# Shaping a minibinder for a SagB/ThcOx family dehydrogenase

The target is a bacterial SagB/ThcOx family dehydrogenase, possibly one domain of a larger protein. Its site combines helices, loops and a little strand, with acidic side chains around exposed hydrophobic ones. All structures here are models, so read every effect on binding as a prediction, not a measurement.

Target sequence: MLVALAVPGCSRGEESPSPSSVGAASSTVPDATSPLSSSSTSLGKGGVHPLPAPRLAGDMSLEEAIKARRSVRDYTGEPVSLAEVAQLLWAAQGITSERGARAAPSAGGTYPLELYVVAGDVEGLPPGVYHYRPKTHDLVEWGPRDRRAALAEASLNQAWVRTAAVDIVIAAVYARTTQTYGERGIRYVDLEAGHAAENLCLQAVALGLGSVMVGAFYDDEVQGVLDLPADHEPIYVIPVGRPAKL

Starting binder, 91 residues: MSEERKLKNIADAMKIEVREFQDKFENGELDEEEIEEYRKQLRKAVQRFKKQYEKVYGDDNEKFEKFKKKFEAALESGNFDEMLKLLDEML

In silico complex, binder last:
């Protein structure tokens, strides 16, 4: 390793304001006084689903998770919980410090990754496509209907994309990083996606879930299936489900 | 540059699909319905490749149409090496 580039921390967007400038009740969900409606039967862009706070302690050691980690392609078909999905998203892109650092390191603090949830069998979350927001730890409704089958078609018909309870898609806005680092920023984005994906997969093991990282797909088809912005380029499709066999 | 990268990405995904098809076919792991599903998916992939190729090199491209004819013939005959070779030649 060359000089520890960690010196830069966040090279921009530094919070020089007082620590209390954002402490004012920003931890509340939008309109926390209103009960969340259970009648949200049709999804459209803009609806917000707060996520359970991540747990910061678990029963499995890091060493146990690393030893147990494997690509899992066979699932029971049982649902996963919203809390489990929230924990996976936090492991991949969650904010873990007061200054806004995320669980996965990001070159220059440029944070190019964008996570999407393709929900099928998730307790507490209707089928559909959702966009993860790390700063508020919530999901924004992105599109209606269970799109796992269409996503599998875009992913070379890999059956585990269709059969998983949920697919988590890591996309990136390369320009956020290449603005700073030029063409080398492409490598940095791809490495960051790998870091985030590995965090997610290790967290899945610790939750008793199985996952696999899918990198073989038609990029434009994935974008089309999920209605991604053109500059959100998919890097990974990550099926997650309950393993059919231990 | 970006459009050329997208073109390469499509070709690379097609090569992965051809290799997976070849492996399963040669190991006797596919029935006739599964073989036809692979063919169907690769024909769709050719259409995606065409659309992106035309963005880079222009509409009504004679080189692409020659590729398409040869690729689809190789697909029907199960000539996996030819399919891979043709994809490489287009890049």
């Amino acid at each position: 390793m060359l000089v520890a580039l960690a010196v830069p921390g966040c090279s921009r967007g530094e919070e020089s304001p007082s620590p209390s400038s954002v402490g004012a009740a920003s931890s509340t969900v939008p309109d926390a006084t209103s009960p969340l409606s259970s009648s949200s039967t049709s999804l459209g862009k803009g609806g917000v689903h707060p996520l359970p706070a991540p747990r910061l302690a678990g029963d499995m050691s890091l060493e146990e998770a690393i030893k147990a980690r494997r690509s899992v392609r066979d699932y029971t078909g049982e649902p996963v919980s919203l809390a489990e999905v929230a924990q996976l998203l936090w492991a991949a892109q969650g904010i873990t410090s007061e200054r806004g650092a995320r669980a996965a390191p990001s070159a220059g603090g440029t944070y190019p990754l964008e996570l999407y949830v393709v929900a099928g069998d998730v307790e507490g979350l209707p089928p559909g496509v959702y966009h993860y927001r790390p700063k508020t730890h919530d999901l924004v409704e992105w599109g209606p209907r269970d799109r796992r089958a269409a996503l599998a078609e875009a992913s070379l018909n890999q059956a585990w994309v269709r059969t998983a309870a949920v697919d988590i898609v890591i996309a990136a806005v390369y320009a956020r990083t290449t603005q700073t680092y030029g063409e080398r920023g492409i490598r940095y984005v791809d490495l960051e996606a790998g870091h985030a994906a590995e965090n997610l997969c290790l967290q899945a093991v610790a939750l008793g879930l199985g996952s696999v990282m899918v990198g073989a797909f038609y990029d434009d088809e994935v974008q089309g299936v999920l209605d991604l912005p053109a500059d959100h380029e998919p890097i990974y499709v990550i099926p997650v489900g309950r393993p059919a066999k231990l | 540059m970006s459009e050329e990268r997208k073109l390469k990405n499509i070709a690379d995904a097609m090569k992965i699909e051809v290799r997976e098809f070849q492996d399963k076919f040669e190991n006797g792991e596919l029935d006739e319905e599964e073989i036809e599903e692979y063919r169907k998916q690769l024909r769709k992939a050719v259409q995606r490749f065409k659309k992106q190729y035309e963005k880079v090199y222009g509409d009504d491209n004679e080189k692409f149409e020659k590729f398409k004819k040869k690729f689809e013939a190789a697909l029907e005959s199960g000539n996996f090496d030819e399919m891979l070779k043709l994809l490489d030649e287009m890049l």

The binder initially docks through its first two helices, contacting target L156, A216, Y218, D219 and E221. Each trial is compared with the template, the best design so far. Substitutions always refer to the binder.

## Helix 1 and the N-terminus

Problem 1. Binder E17, in helix 1, rests against target L156 and hydrogen-bonds to target Y218. Claim: the E17A variant is a better binder than the template. Agree or disagree?

Solution. Disagree; it is predicted to bind worse, and the template stays. The variant has no reliably modelled placement on the target. Alanine probably lacks the reach and the polar tip to engage both residues.

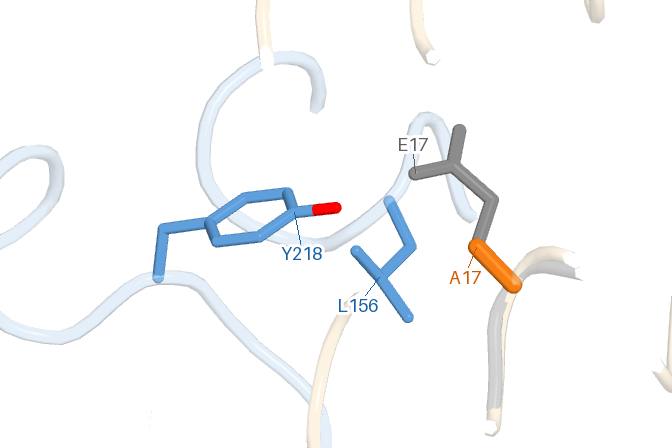
E17A near target L156 and Y218, overlaid on the earlier pose, with the old side chain gray, the new one orange and target residues blue. Throughout, dashed lines are the polar contacts of just the one model drawn; the description keeps to bonds found in a majority of the models.

Problem 2. Binder M1, in the N-terminal loop, makes no lasting target contact. Would M1L be considered an affinity-maturing change?

Solution. Yes, predicted affinity rises, and L1 joins the template. It nestles against target Y174, I186 and E233, and its backbone hydrogen-bonds to E233. Leucine, branched and less flexible than methionine, may settle more readily on this partly hydrophobic patch.

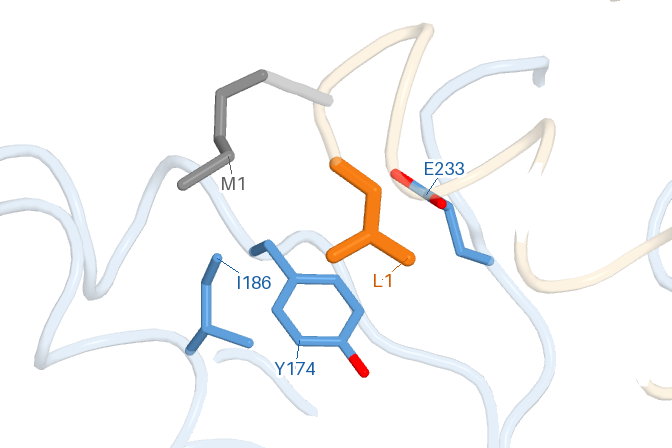
M1L beside target Y174, I186 and E233, with the old binder overlaid on the new pose.

Problem 3. Binder E20, in helix 1, only grazes target L156. Claim: the E20M variant and the template bind about equally. True or false?

Solution. False; the variant is predicted to bind better, and M20 is kept. Methionine packs against L156, whose hydrocarbon side chain likely suits a nonpolar neighbor better than a carboxylate.

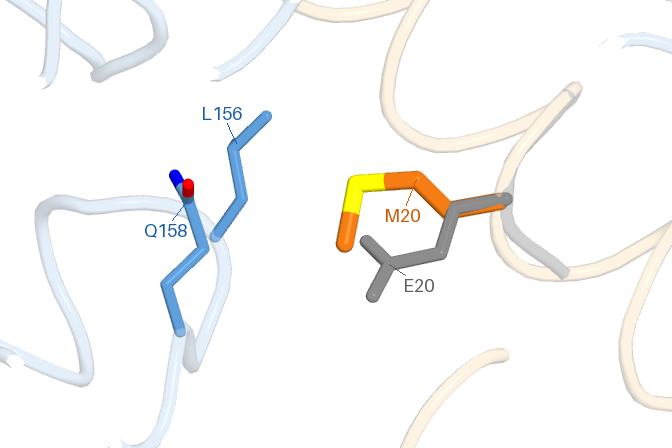
E20M near target L156 and Q158, with the old binder overlaid on the new pose.

## The face formed by both helices

Problem 4. Binder A13, in helix 1, sits against target Y218, and binder Q41, in helix 2, hydrogen-bonds to target N157. If A13T and Q41R were the only differences from the template, would binding remain the same?

Solution. No, it is predicted to increase, and both are carried forward. T13 contacts target F217 and Y218 and hydrogen-bonds to the F217 backbone. R41 lies along target L156 and N157 and hydrogen-bonds to the backbone of target E153. Threonine's hydroxyl and arginine's reach could each help, but this trial cannot divide the credit.

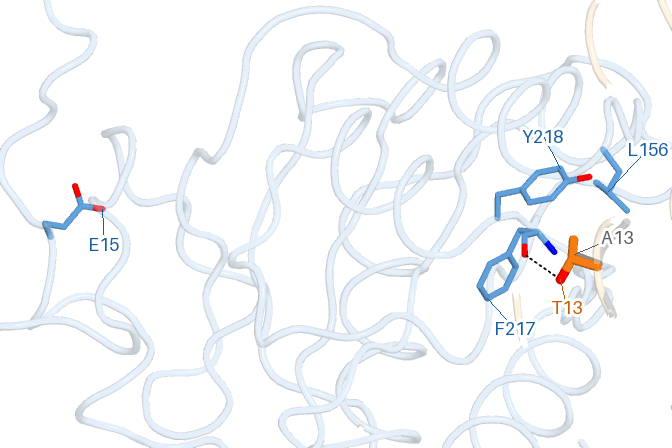
A13T among target E15, L156, F217 and Y218.

Problem 5. Binder I10, in helix 1, brushes target Y218. In helix 2, K40 has no stable contact, while R48 packs and forms salt bridges with target D220 and E221. Is the combination I10S, K40R and R48G harmful or helpful?

Solution. Helpful, the prediction suggests, and all three enter the template. S10 still brushes Y218, G48 only skims D220, and R40 forms a salt bridge with target E153. Elsewhere, binder R5 pairs with target E183 and binder E17 packs against Y218. Binder R41 now leans on E153, giving up its backbone hydrogen bond and its L156 contact. The new charge pairs may outweigh those lost with R48, though no single substitution is isolated.

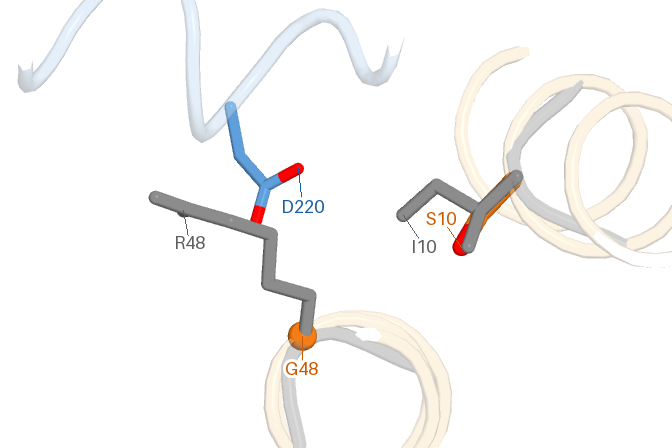
R48G and I10S, shown with target D220 and the old binder overlaid on the new pose.

Problem 6. Binder K6, in helix 1, lightly touches target E233. Claim: the K6Y variant is a better binder than the template. Agree or disagree?

Solution. Disagree; predicted binding is weaker, so K6 stays. Tyrosine packs against E233 and hydrogen-bonds to it, but the binder shifts. Its bulk, or the loss of a positive charge near acidic residues, may cost more than the new contacts return.

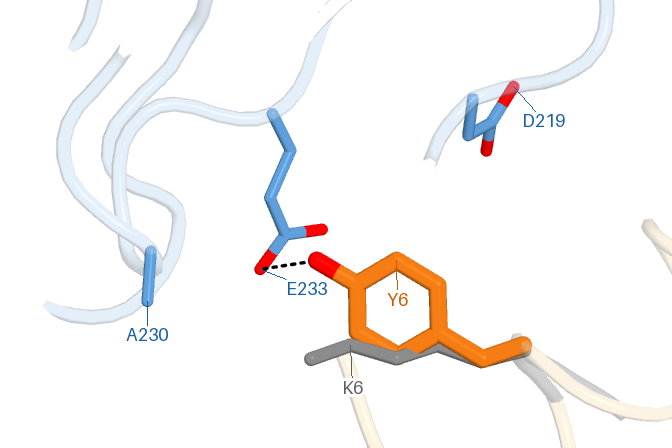
K6Y near target D219, A230 and E233.

Problem 7. Binder I16, in helix 1, contacts target L156, and binder K44, in helix 2, lies against target E221. Would I16M with K44G be considered affinity-maturing?

Solution. No, the pair erodes predicted affinity and is dropped. M16 reaches both L156 and target A216, but G44 holds no contact, and binder R41 leaves target E153. Glycine may loosen the helix, although either substitution could contribute.

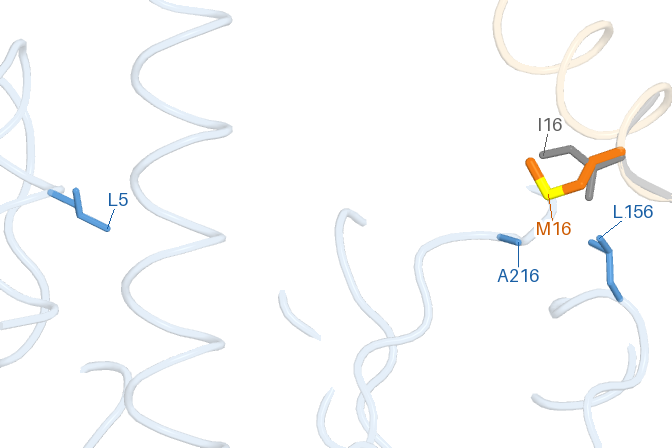
I16M among target L5, L156 and A216.

Problem 8. Binder A45, in helix 2, packs against target Y218. Claim: the A45P variant and the template bind about equally. True or false?

Solution. False; the variant is expected to bind worse, and A45 remains. Proline still meets Y218, but binder R40 and R41 both lose target E153. Lacking a backbone NH, proline probably distorts the helix that presents those arginines.

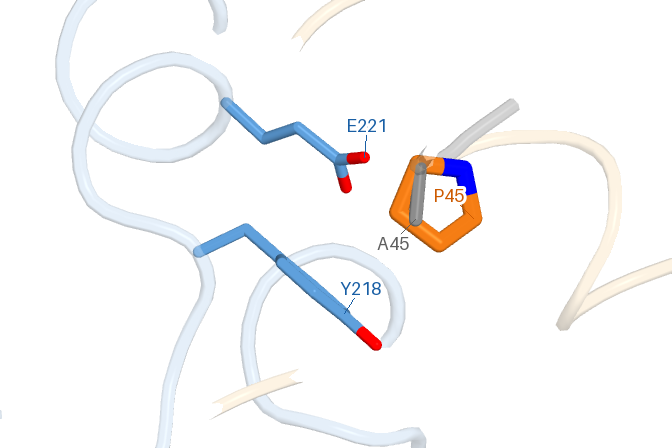
A45P beside target Y218 and E221.

## Helix 1 and its neighbors

Problem 9. Binder K6 sits at the edge of contact with target E233. If K6E were the only difference from the template, would binding remain the same?

Solution. No, it is predicted to fall sharply, and the template is unchanged. E6 puts a negative charge near E233, and binder L1 loses target Y174 and E233, including its backbone hydrogen bond. Binder R5 picks up both residues, and binder N9 hydrogen-bonds to target D219, without making up the loss. Repulsion likely unsettles the N-terminal anchor.

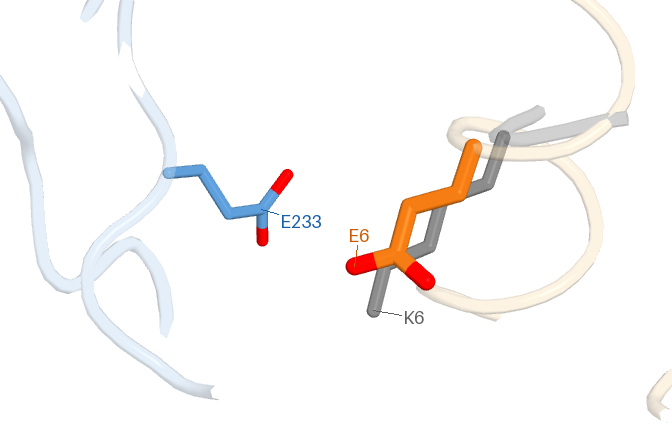
K6E next to target E233.

Problem 10. In helix 1, binder R5 forms a salt bridge with target E183 and contacts target I186. Binder E17 rests on target L156 and Y218 and hydrogen-bonds to the latter. Is R5T with E17P harmful or helpful?

Solution. Very harmful, according to the prediction, and neither is kept. T5 has no lasting contact, and P17 only skims its two partners. The binder shifts, with its M20 leaving L156, R41 leaving target E153 and K44 leaving target E221. A lost charge pair and a proline within the helix are both plausible causes.

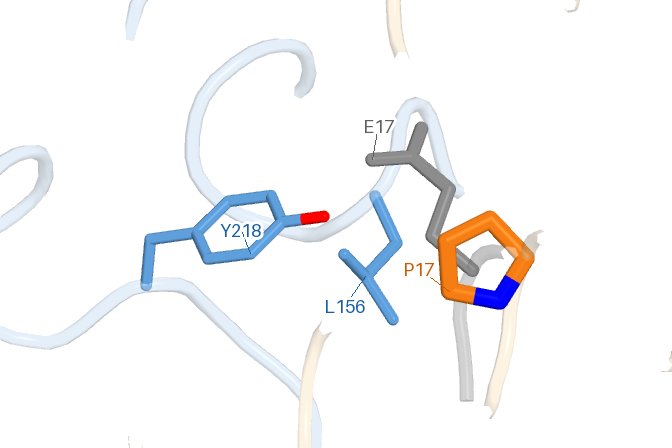
E17P near target L156 and Y218.

Problem 11. Binder N9, in helix 1, grazes target D219, and binder G48, in helix 2, grazes target D220. Claim: the variant with N9K and G48A is a better binder than the template. Agree or disagree?

Solution. Disagree; it is modelled as weaker and is set aside. K9 gains a salt bridge with D219 and A48 still grazes D220, while binder K44 loses target E221. Exposed salt bridges often add little, but these contacts do not clearly explain the decline.

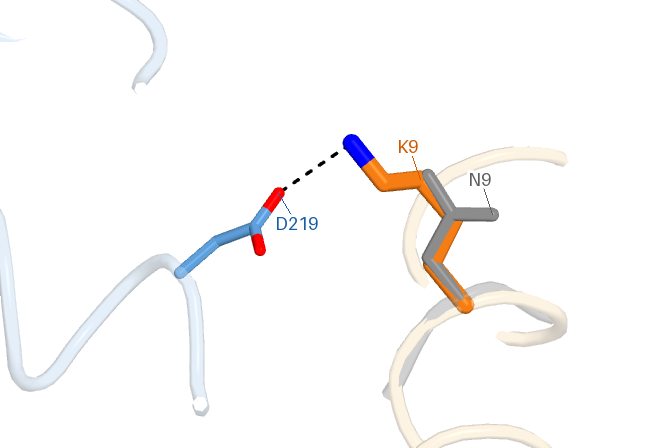
N9K beside target D219.

Problem 12. Binder E17 engages target L156 and Y218, D23 in the same helix brushes target L2, and K69 in helix 3 has no steady partner. Would E17N, D23E and K69R together be considered affinity-maturing?

Solution. No, computed affinity declines, and the template stands. N17 keeps both contacts and the hydrogen bond to Y218, while E23 and R69 hold no target contact. The contacts leave this result largely unexplained, though asparagine generally favors helices less than glutamate does.

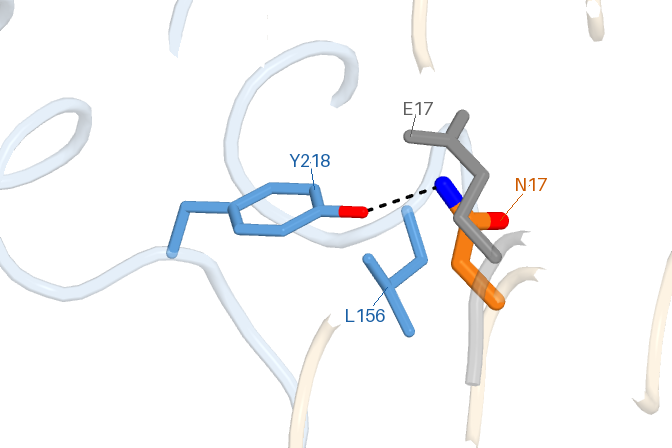
E17N beside target L156 and Y218.

## Around target Y218 and E221

Problem 13. Binder I16 contacts target L156, E29 sits in a loop without a target partner, and A45 contacts target Y218. Claim: the variant with I16L, E29R and A45K binds about as well as the template. True or false?

Solution. False; predicted binding is worse, and all three are discarded. L16 keeps L156, and R29 finds no partner. K45 contacts Y218 and forms a salt bridge with target E221, but binder K44 loses E221, and binder R40 and R41 lose target E153. The longer side chain may disturb helix 2, though it is not tested alone.

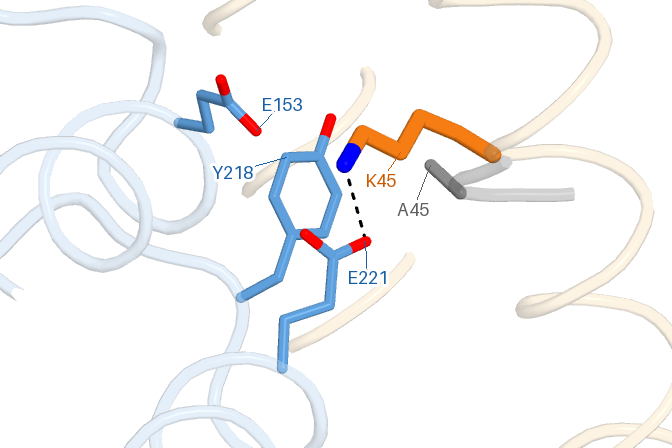
A45K with target E153, Y218 and E221.

Problem 14. In the present template, binder E17 packs against target L156 and Y218 and hydrogen-bonds to Y218. If E17A were the only difference, would binding remain the same?

Solution. No, it is expected to decrease, so E17 stays. Alanine retains L156 but loses Y218. Binder R41 trades target N157 for salt bridges with target E153 and E221 and a hydrogen bond to the E153 backbone, apparently without compensating. As in trial 1, alanine seems too short.

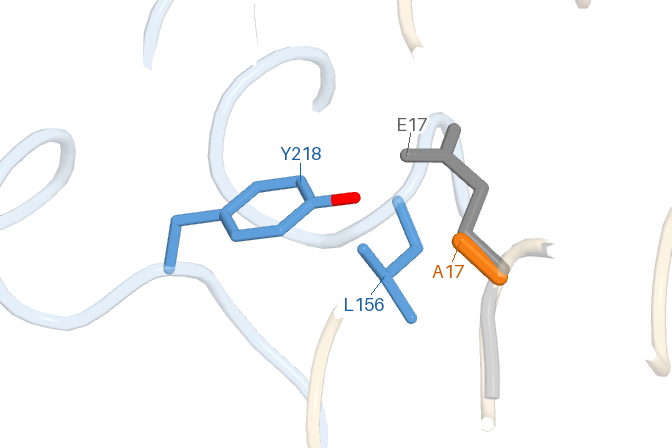
E17A near target L156 and Y218.

## Helix 2 and the N-terminal contact

Problem 15. Binder K44 lies against target E221. Is K44G by itself harmful or helpful?

Solution. Harmful, by prediction, and K44 is retained. Glycine loses the contact and the binder shifts. Binder R40 loses its salt bridge with target E153, while binder R41 swaps packing on E153 for a bond to its backbone and contact with target L156. Removing the side chain probably weakens both the helix and its seating, which may also account for trial 7.

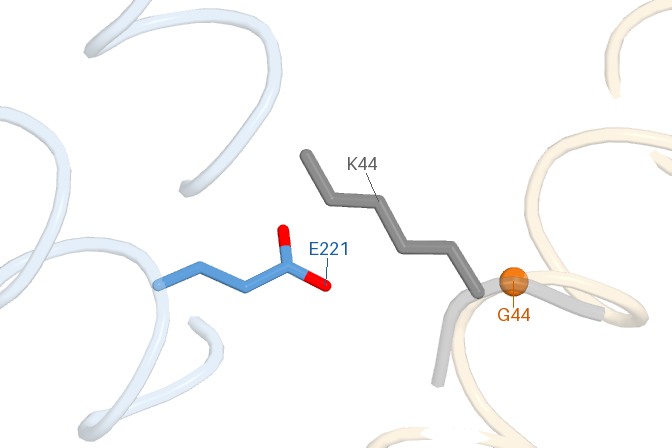
K44G near target E221.

Problem 16. Binder L1 contacts target Y174, I186 and E233, with a backbone hydrogen bond to E233, and binder K44 contacts target E221. Claim: the variant with L1I and K44T is a better binder than the template. Agree or disagree?

Solution. Disagree; it is predicted to be about equal, and the template stays. I1 keeps Y174, I186 and the hydrogen bond but no longer packs on E233, and T44 only brushes E221. Binder E37 hydrogen-bonds to target N157, which binder R41 leaves to bond with E221 and the backbone of target E153. Isoleucine seems to preserve the anchor, and the new polar contacts may offset the loss of lysine.

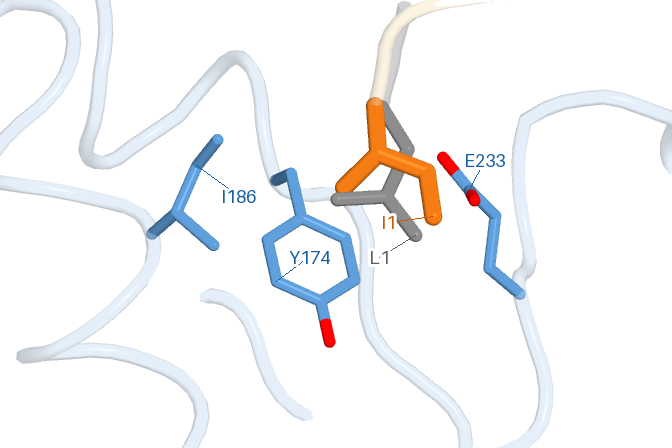
L1I beside target Y174, I186 and E233.

Problem 17. Binder R41 rests against target E153 and N157. Would reverting it with R41Q be considered an affinity-maturing change?

Solution. No, it lowers predicted affinity, and R41 is kept. Glutamine contacts and hydrogen-bonds to N157, and binder K44 gains a salt bridge with target E221, but both Q41 and binder R40 are now without E153. Arginine's length and charge likely help hold helix 2 at that acidic residue.

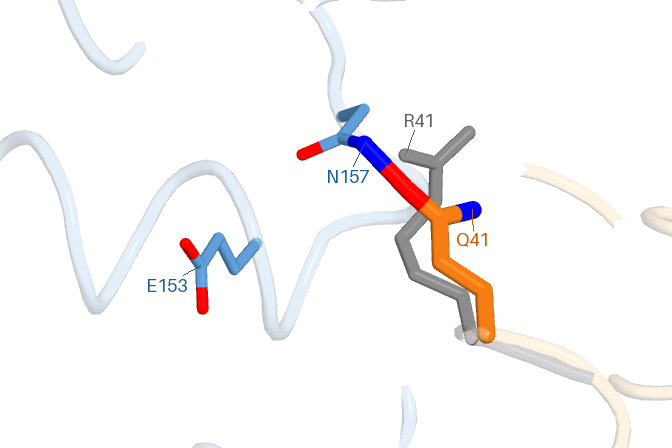
R41Q near target E153 and N157.

## The complete interface

The best design comes from trial 5 and carries M1L, I10S, A13T, E20M, K40R, Q41R and R48G. It is predicted to bind far better than the start, with a confidently modelled interface.

Final binder: LSEERKLKNSADTMKIEVRMFQDKFENGELDEEEIEEYRRRLRKAVQGFKKQYEKVYGDDNEKFEKFKKKFEAALESGNFDEMLKLLDEML

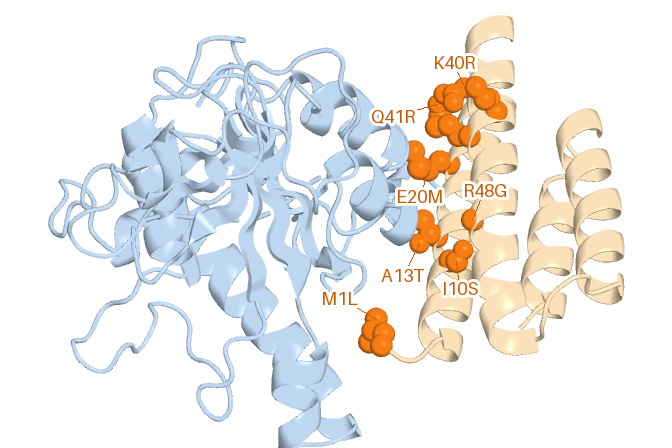
The final complex, with the target pale blue, the binder pale orange and side chains that differ from the start as orange spheres.

The predictions favor a hydrophobic core of contacts. Binder I16 and M20 cover target L156, with M20 also reaching target L5, while binder T13, M14 and a small A45 surround target Y218. T13 also hydrogen-bonds to the backbone of target F217. Glutamate, which spans L156 and Y218, is preferred at binder position 17. A branched hydrophobic residue at position 1 anchors the N-terminus on target Y174 and I186.

Around this core, the models favor positive side chains facing the target's acids: binder R5 at E183, R40 and R41 at E153, K6 near E233 and K44 at E221, although threonine at 44 is tolerated alongside L1I. They disfavor glutamate or tyrosine at 6, alanine at 17, glycine at 44 and proline within the contacting helices. An added salt bridge or hydrogen bond does not ensure a predicted gain, especially when existing contacts are lost with it.